# A minibinder against CD209 antigen-like protein E

The starting design was a 63-residue minibinder set against a strand of CD209 antigen-like protein E from Percomorphaceae.

Target: MSCYFKSTERKIWPESKADCQSRGANLVIINNKEEQEFIELNMRGESWIGLTASYKSKTGEHEWEWMDGSPLTEAFWAPGQQDPVHGFSAVCCEIKGKWTRSQSSISKTWICEKLFLTDDIRKIKISE

Starting binder: MKLDFKEFEFPDEEAAKFTKKQYESGEEVAARDSNGNKPTFSEQPIEFYKDSDGKFKARKINR

Computed backbone of the complex, before any changes:
Amino acid sequence: MSCYFKSTERKIWPESKADCQSRGANLVIINNKEEQEFIELNMRGESWIGLTASYKSKTGEHEWEWMDGSPLTEAFWAPGQQDPVHGFSAVCCEIKGKWTRSQSSISKTWICEKLFLTDDIRKIKISE
Amino acid sequence: MKLDFKEFEFPDEEAAKFTKKQYESGEEVAARDSNGNKPTFSEQPIEFYKDSDGKFKARKINR
């Protein structure tokens, strides 16, 4: 089960990340189409998400990485936005919900997610 | 299973308390079952309560 909450304030990406973490959450991680569609329907507006470009010293390149350190898998980029570009190291959902790379110094609303351990993770049988 | 958009059940007390805290701060809040079998309840205003079976829930208030 995940709880999602969208800010009423606007902050730059690093401050948005810090706010989520101060509440025991992270900037939202979008791993599949069902989650992306849920965000599009329920969290309207241009908002920071938990995807950032990290420099990888082993490869010498910037790579997209989620807040939990997992690599990018299924993606929902707006056209032409999928490559990391110098100076555009943060990612937001635009109003229509697709992902746009942006400067981390721009103030936007943000979406936090907290995952609660459920039957999916522990496989606890709930039927008798 | 019947979908009931009036009511959402939390997996435990921690999930309910956390969600309630964010709702009370005035932010937009939604919850989603990772299995996709339980409805998302996002209507406002919302009441958080514990039922007679000890389950932690939220429901829409018609006010």

The binder's second strand paired with that strand, with E28, A30 and R32 making backbone hydrogen bonds to target K6, Y4 and S2. Its first helix covered target C3, F5, K114 and F116, while binder F8, F10 and P11 gathered around target M1. All structures and changes in binding here were computed, not measured. Each variant was built on and compared with the best design so far, called the template.

## The first helix and surrounding loops

K38E+S42Q changed two loop residues that had no steady contact with the target. The pair was predicted to improve binding and became the template. Binder E38 lay against target F38, while Q42 remained free. Binder A15 and D33 also reached target M1, and T40 met target N42, so the gain may have come from a closer overall fit.

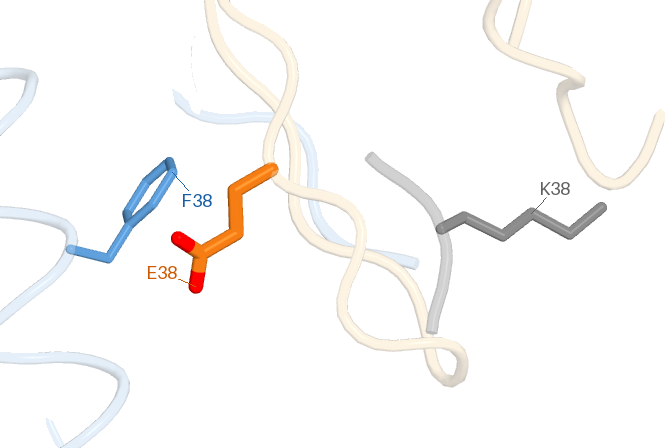
K38E beside target F38, with the old binder laid onto the new pose; old side chains are gray, new ones orange and target residues blue. In every panel, a dashed line is a polar contact in that particular model; the discussion ignores those that don't recur across predictions.

F18L+G26R+R32K replaced F18, which covered target C3, F5, K114 and F116; G26, which grazed target T8; and R32, whose side chain lay along target Y4, E35 and F38. Binding was predicted to be far weaker, and no reliable pose emerged. Shrinking two broadly engaged side chains may have cost too much contact.

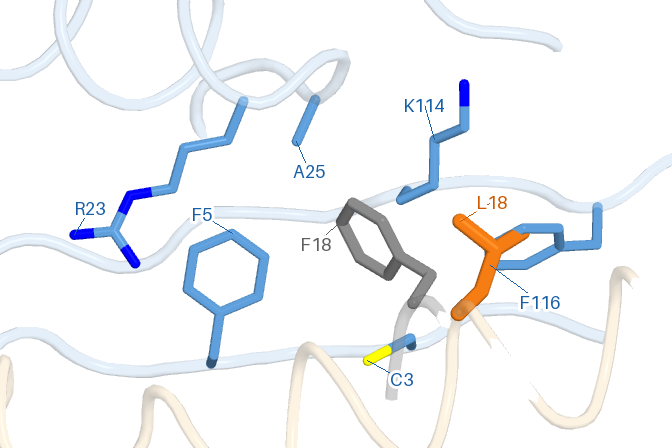
F18L laid onto the template's pose, near target C3, F5, K114 and F116.

P11Q+F18I+Q22W+D33W altered F18 again, along with P11 and D33, both on target M1, and Q22, which touched target F5 and hydrogen-bonded to R23. This was expected to hurt. Q11 added contacts with target F116 and R122, W33 stayed on M1, and W22 spread across C3, Y4, F5, R23 and A25. However, I18 lost target C3 and F5, suggesting that a branched side chain filled the ring's place poorly.

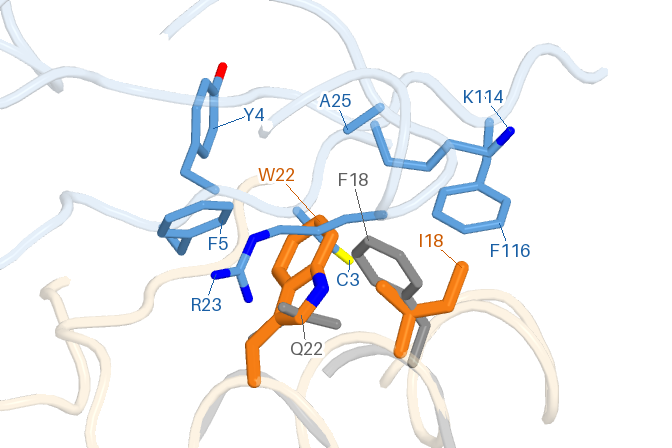
F18I and Q22W among target C3, F5, R23, K114 and F116.

F18Y+Q22M+E27Q+E38F revisited F18 and Q22 and also changed E27, which touched target S7 and formed a salt bridge with R23, and E38, which rested on target F38. The variant was predicted to bind more weakly. Y18 kept the ring's contacts and the new phenylalanine still met target F38. M22 and Q27 touched only target F5, so losing both polar links to the R23 side chain was a plausible cause.

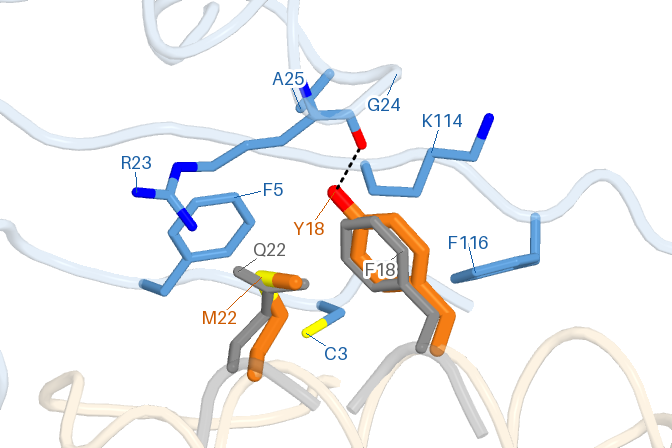
F18Y and Q22M near target C3, F5, R23, K114 and F116.

F18Y+E27D changed just the helix's aromatic residue and the acid paired with target R23. Predicted binding stayed about the same, and the template was kept. Y18 preserved the packing and hydrogen-bonded to the backbone of target R23, while D27 retained the salt bridge. Tyrosine thus seemed tolerated, pointing to the other replacements for the previous loss.

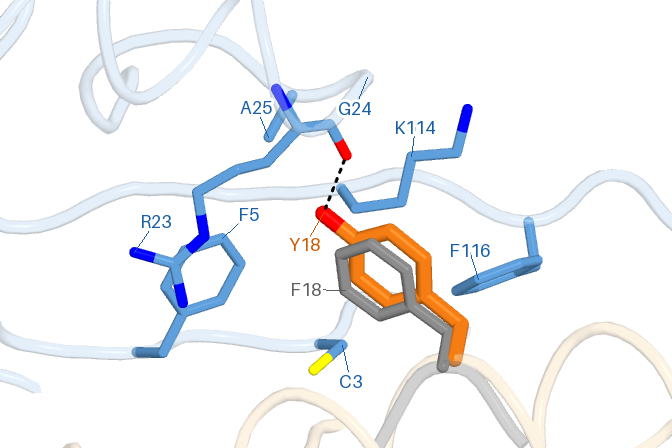
F18Y with target C3, F5, R23, K114 and F116.

## The paired strand and its neighbours

A31L+Q42S enlarged an alanine that brushed target M1 through Y4 and F38, and restored serine at a position without steady contact. Together they were predicted to impair binding. L31 pressed on target C3, S42 stayed free, and binder A15 lost target M1. The leucine may have crowded the space between strand and helix.

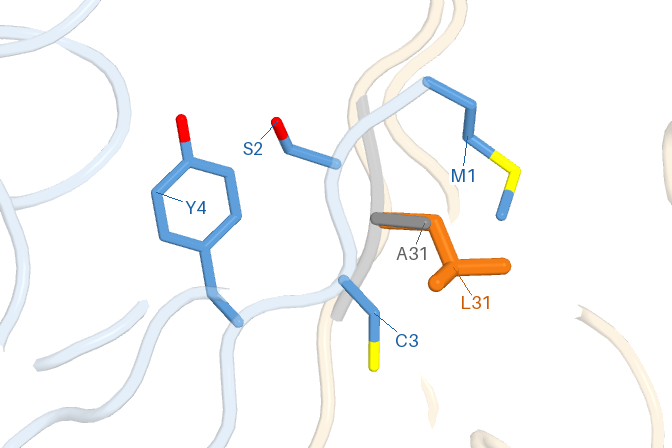
A31L beside target M1, S2, C3 and Y4.

P11L+E14D+T19L+D33E changed the two residues P11 and D33 on target M1, plus E14 on target F116 and T19 on target C3. The set was expected to hurt badly, and the complex could not be modelled with confidence. Aspartate suits a helix less well than glutamate, and leucine may have been too bulky beside target C3, but neither was tested alone.

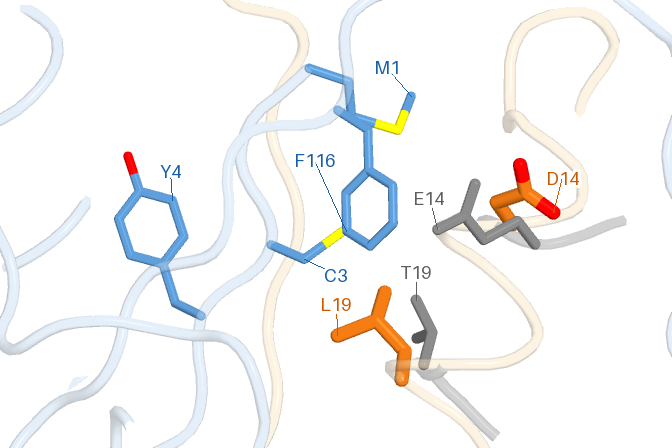
T19L and E14D near target M1, C3, Y4 and F116.

E28V+A30R altered two strand-pairing residues: E28 lay against target K6, and A30 against target F38. Much weaker binding was predicted, with no dependable pose. Both new residues could in principle make the same backbone bonds, so the likelier problems were arginine's bulk in an alanine-sized space or the loss of an acid beside lysine.

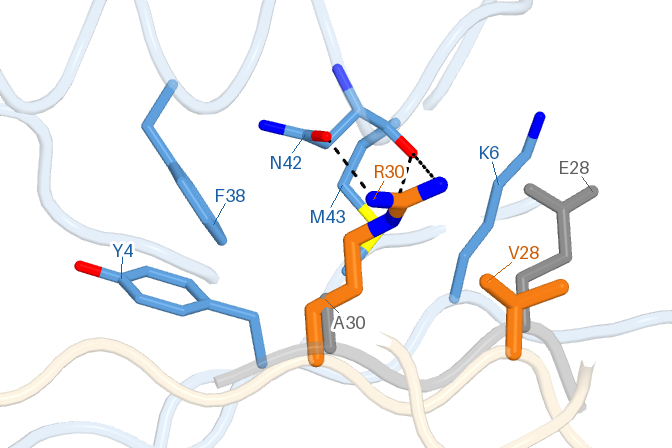
A30R and E28V near target Y4, K6 and F38.

F18L+T19I+R32T replaced the ring over target C3, F5, K114 and F116, the threonine on C3, and the arginine along Y4, E35 and F38. This was predicted to impair binding severely and left the binder's placement uncertain. As in the other F18L variant, positions 18 and 32 shrank together, so their effects could not be separated.

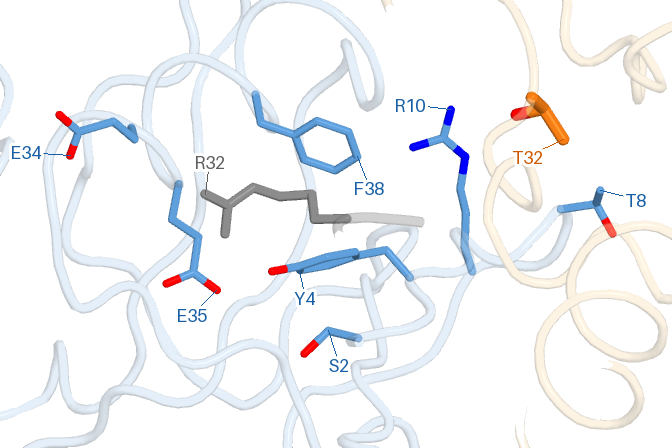
R32T laid onto the template's pose, near target S2, Y4, E35 and F38.

## The interface rim

M1N+L3M changed two residues at the binder's N-terminus, neither in steady contact with the target. The variant was predicted to bind more tightly and became the template. N1 remained free and M3 only grazed target N42, so the contacts did not explain the gain.

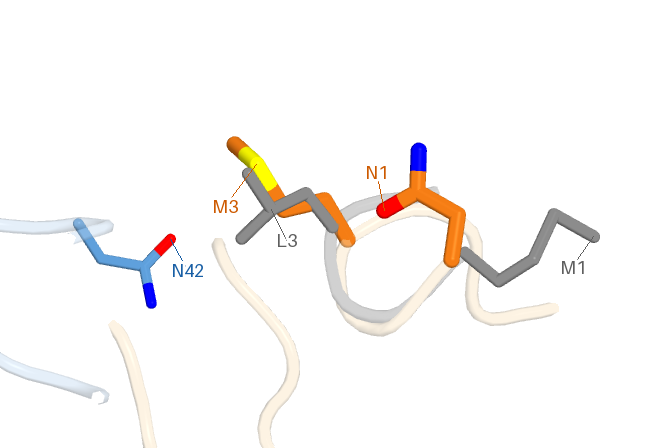
L3M and M1N, shown with target N42.

E27L+F41L removed the acid that touched target S7 and bridged to R23, along with a phenylalanine that had no steady target contact. A large loss in binding was predicted. L27 packed against target F5, K6, S7 and R23, and L41 skimmed F38. Binder S25 gained a hydrogen bond to target R23, but E14, A15 and F18 each lost a contact. The missing salt bridge, or a fold disturbed by F41L, could have been responsible.

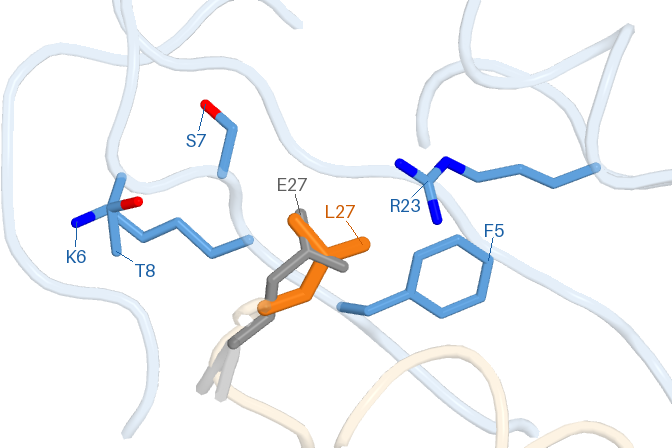
E27L among target F5, K6, S7, T8 and R23.

Q22L+S25E+E27L+T40N changed three residues around target R23: the hydrogen-bonding Q22, the lightly touching S25 and the salt-bridging E27. The fourth, T40, rested on target N42. This combination was expected to help and was carried forward. E25 now bridged to target R23, L22 packed on F5, N40 hydrogen-bonded to N42, and L27 made only glancing contacts. E27L was therefore acceptable in this setting, perhaps because E25 supplied the negative charge.

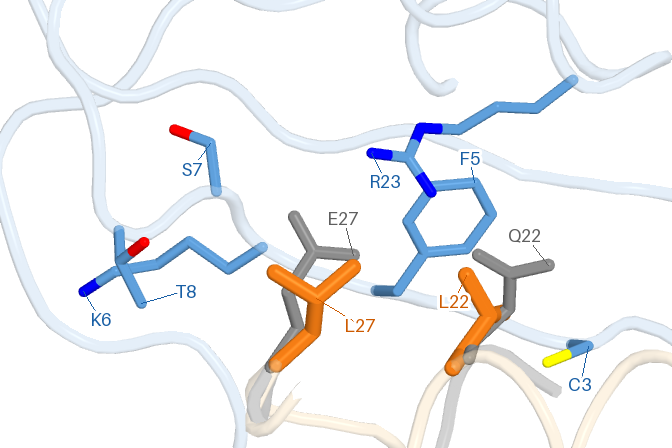
E27L and Q22L near target F5, K6, S7 and R23.

Q42T+I46V+Y49F replaced Q42, by then hydrogen-bonded to the backbone of target N42, and two third-strand residues without steady target contacts. These were predicted to improve binding, giving a new template. None of the new side chains held the target, although binder A15 regained target M1, lost in the preceding step. The contacts offered little explanation; the binder's own packing may have shifted.

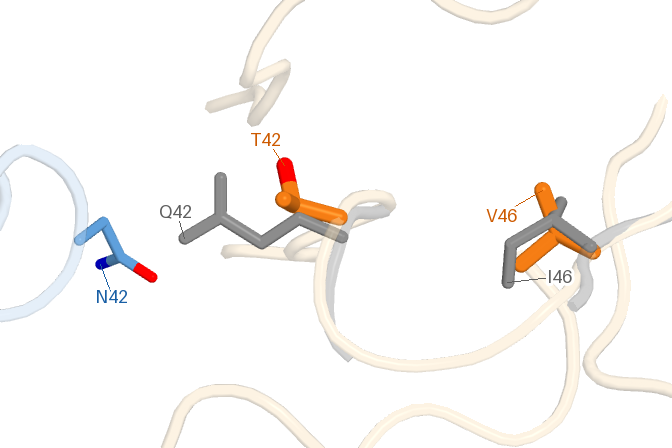
Q42T and I46V, shown with target N42.

## Strand and helix contacts

R32W+D33R exchanged the arginine along target Y4, E35 and F38 and the aspartate on target M1. The pair was expected to hurt considerably. W32 kept the backbone bond and packing and added target E34, while R33 touched M1 and I124. However, binder A31 lost target M1, and N40 lost its bond to N42. Tryptophan may have suited the acidic surroundings less well than arginine, despite touching more.

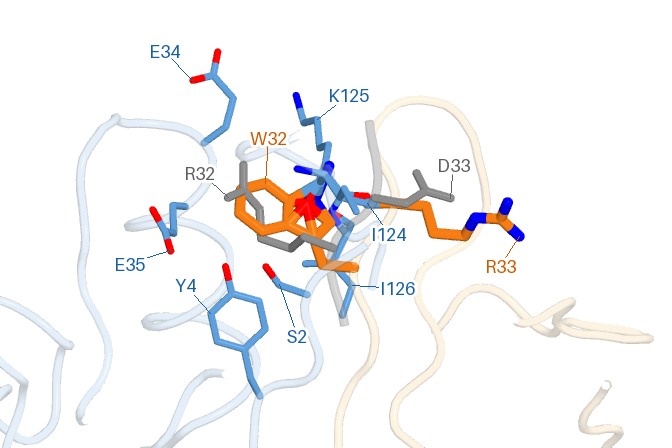
R32W and D33R near target Y4, E34, E35 and I124.

F8E+E14L replaced F8, packed on target M1, and E14, packed on target F116. The variant was predicted to bind far more weakly and had no convincing pose. Putting a charge into the nonpolar cluster around the methionine was a likely cause, though E14L could have contributed.

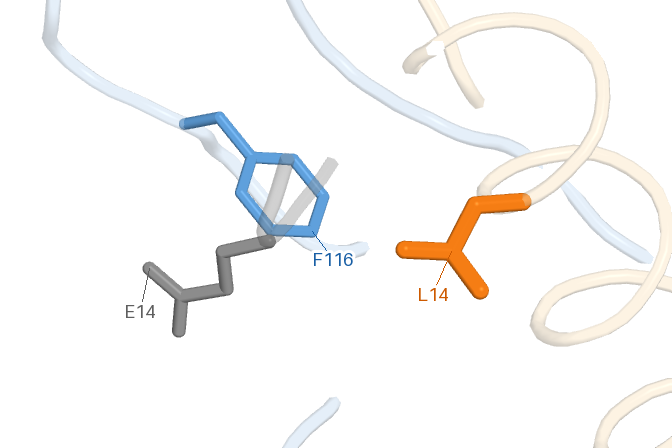
E14L laid onto the template's pose, beside target F116.

L22I+E25Y+G26T+L27Y changed L22 on target F5, E25 bridging to target R23, and G26 and L27, which lightly touched the region around target T8. This was predicted to impair binding greatly, and no pose could be trusted. The variant left target R23 without its acidic partner, and threonine may have strained a turn that suited glycine.

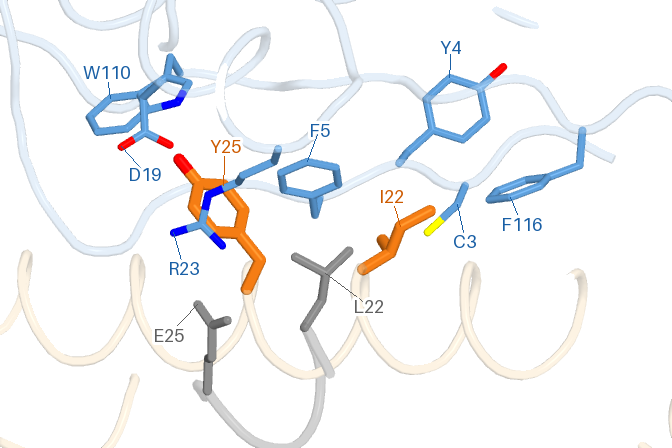
L22I and E25Y laid onto the template's pose, near target F5 and R23.

## The interface as a whole

The best design carried M1N+L3M+Q22L+S25E+E27L+K38E+T40N+S42T+I46V+Y49F. It was predicted to bind far more tightly than the start, with a confidently modelled interface.

Final binder: NKMDFKEFEFPDEEAAKFTKKLYEEGLEVAARDSNGNEPNFTEQPVEFFKDSDGKFKARKINR

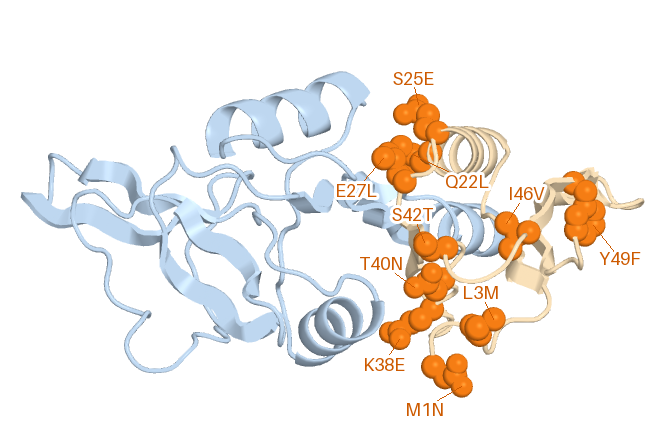
The final complex, with the target pale blue, the binder pale orange and side chains that differ from the start as orange spheres.

Every variant combined replacements, so preferences at single positions remained inferences. The predictions favored a binder strand paired with target S2, Y4 and K6, with an acid at 28, small residues at 30 and 31, and arginine at 32. They favored an aromatic ring at binder position 18 over target C3, F5, K114 and F116, and a nonpolar cluster of F8, F10 and P11 around target M1. Target R23 appeared to want an acid at binder position 25 or 27. Leucine at 22, glutamate at 38 and asparagine at 40 suited target F5, F38 and N42, respectively.

The predictions argued against bulk at binder positions 30 and 31, aliphatic residues at 18, charge at 8, giving up R32, and leaving target R23 without a salt bridge.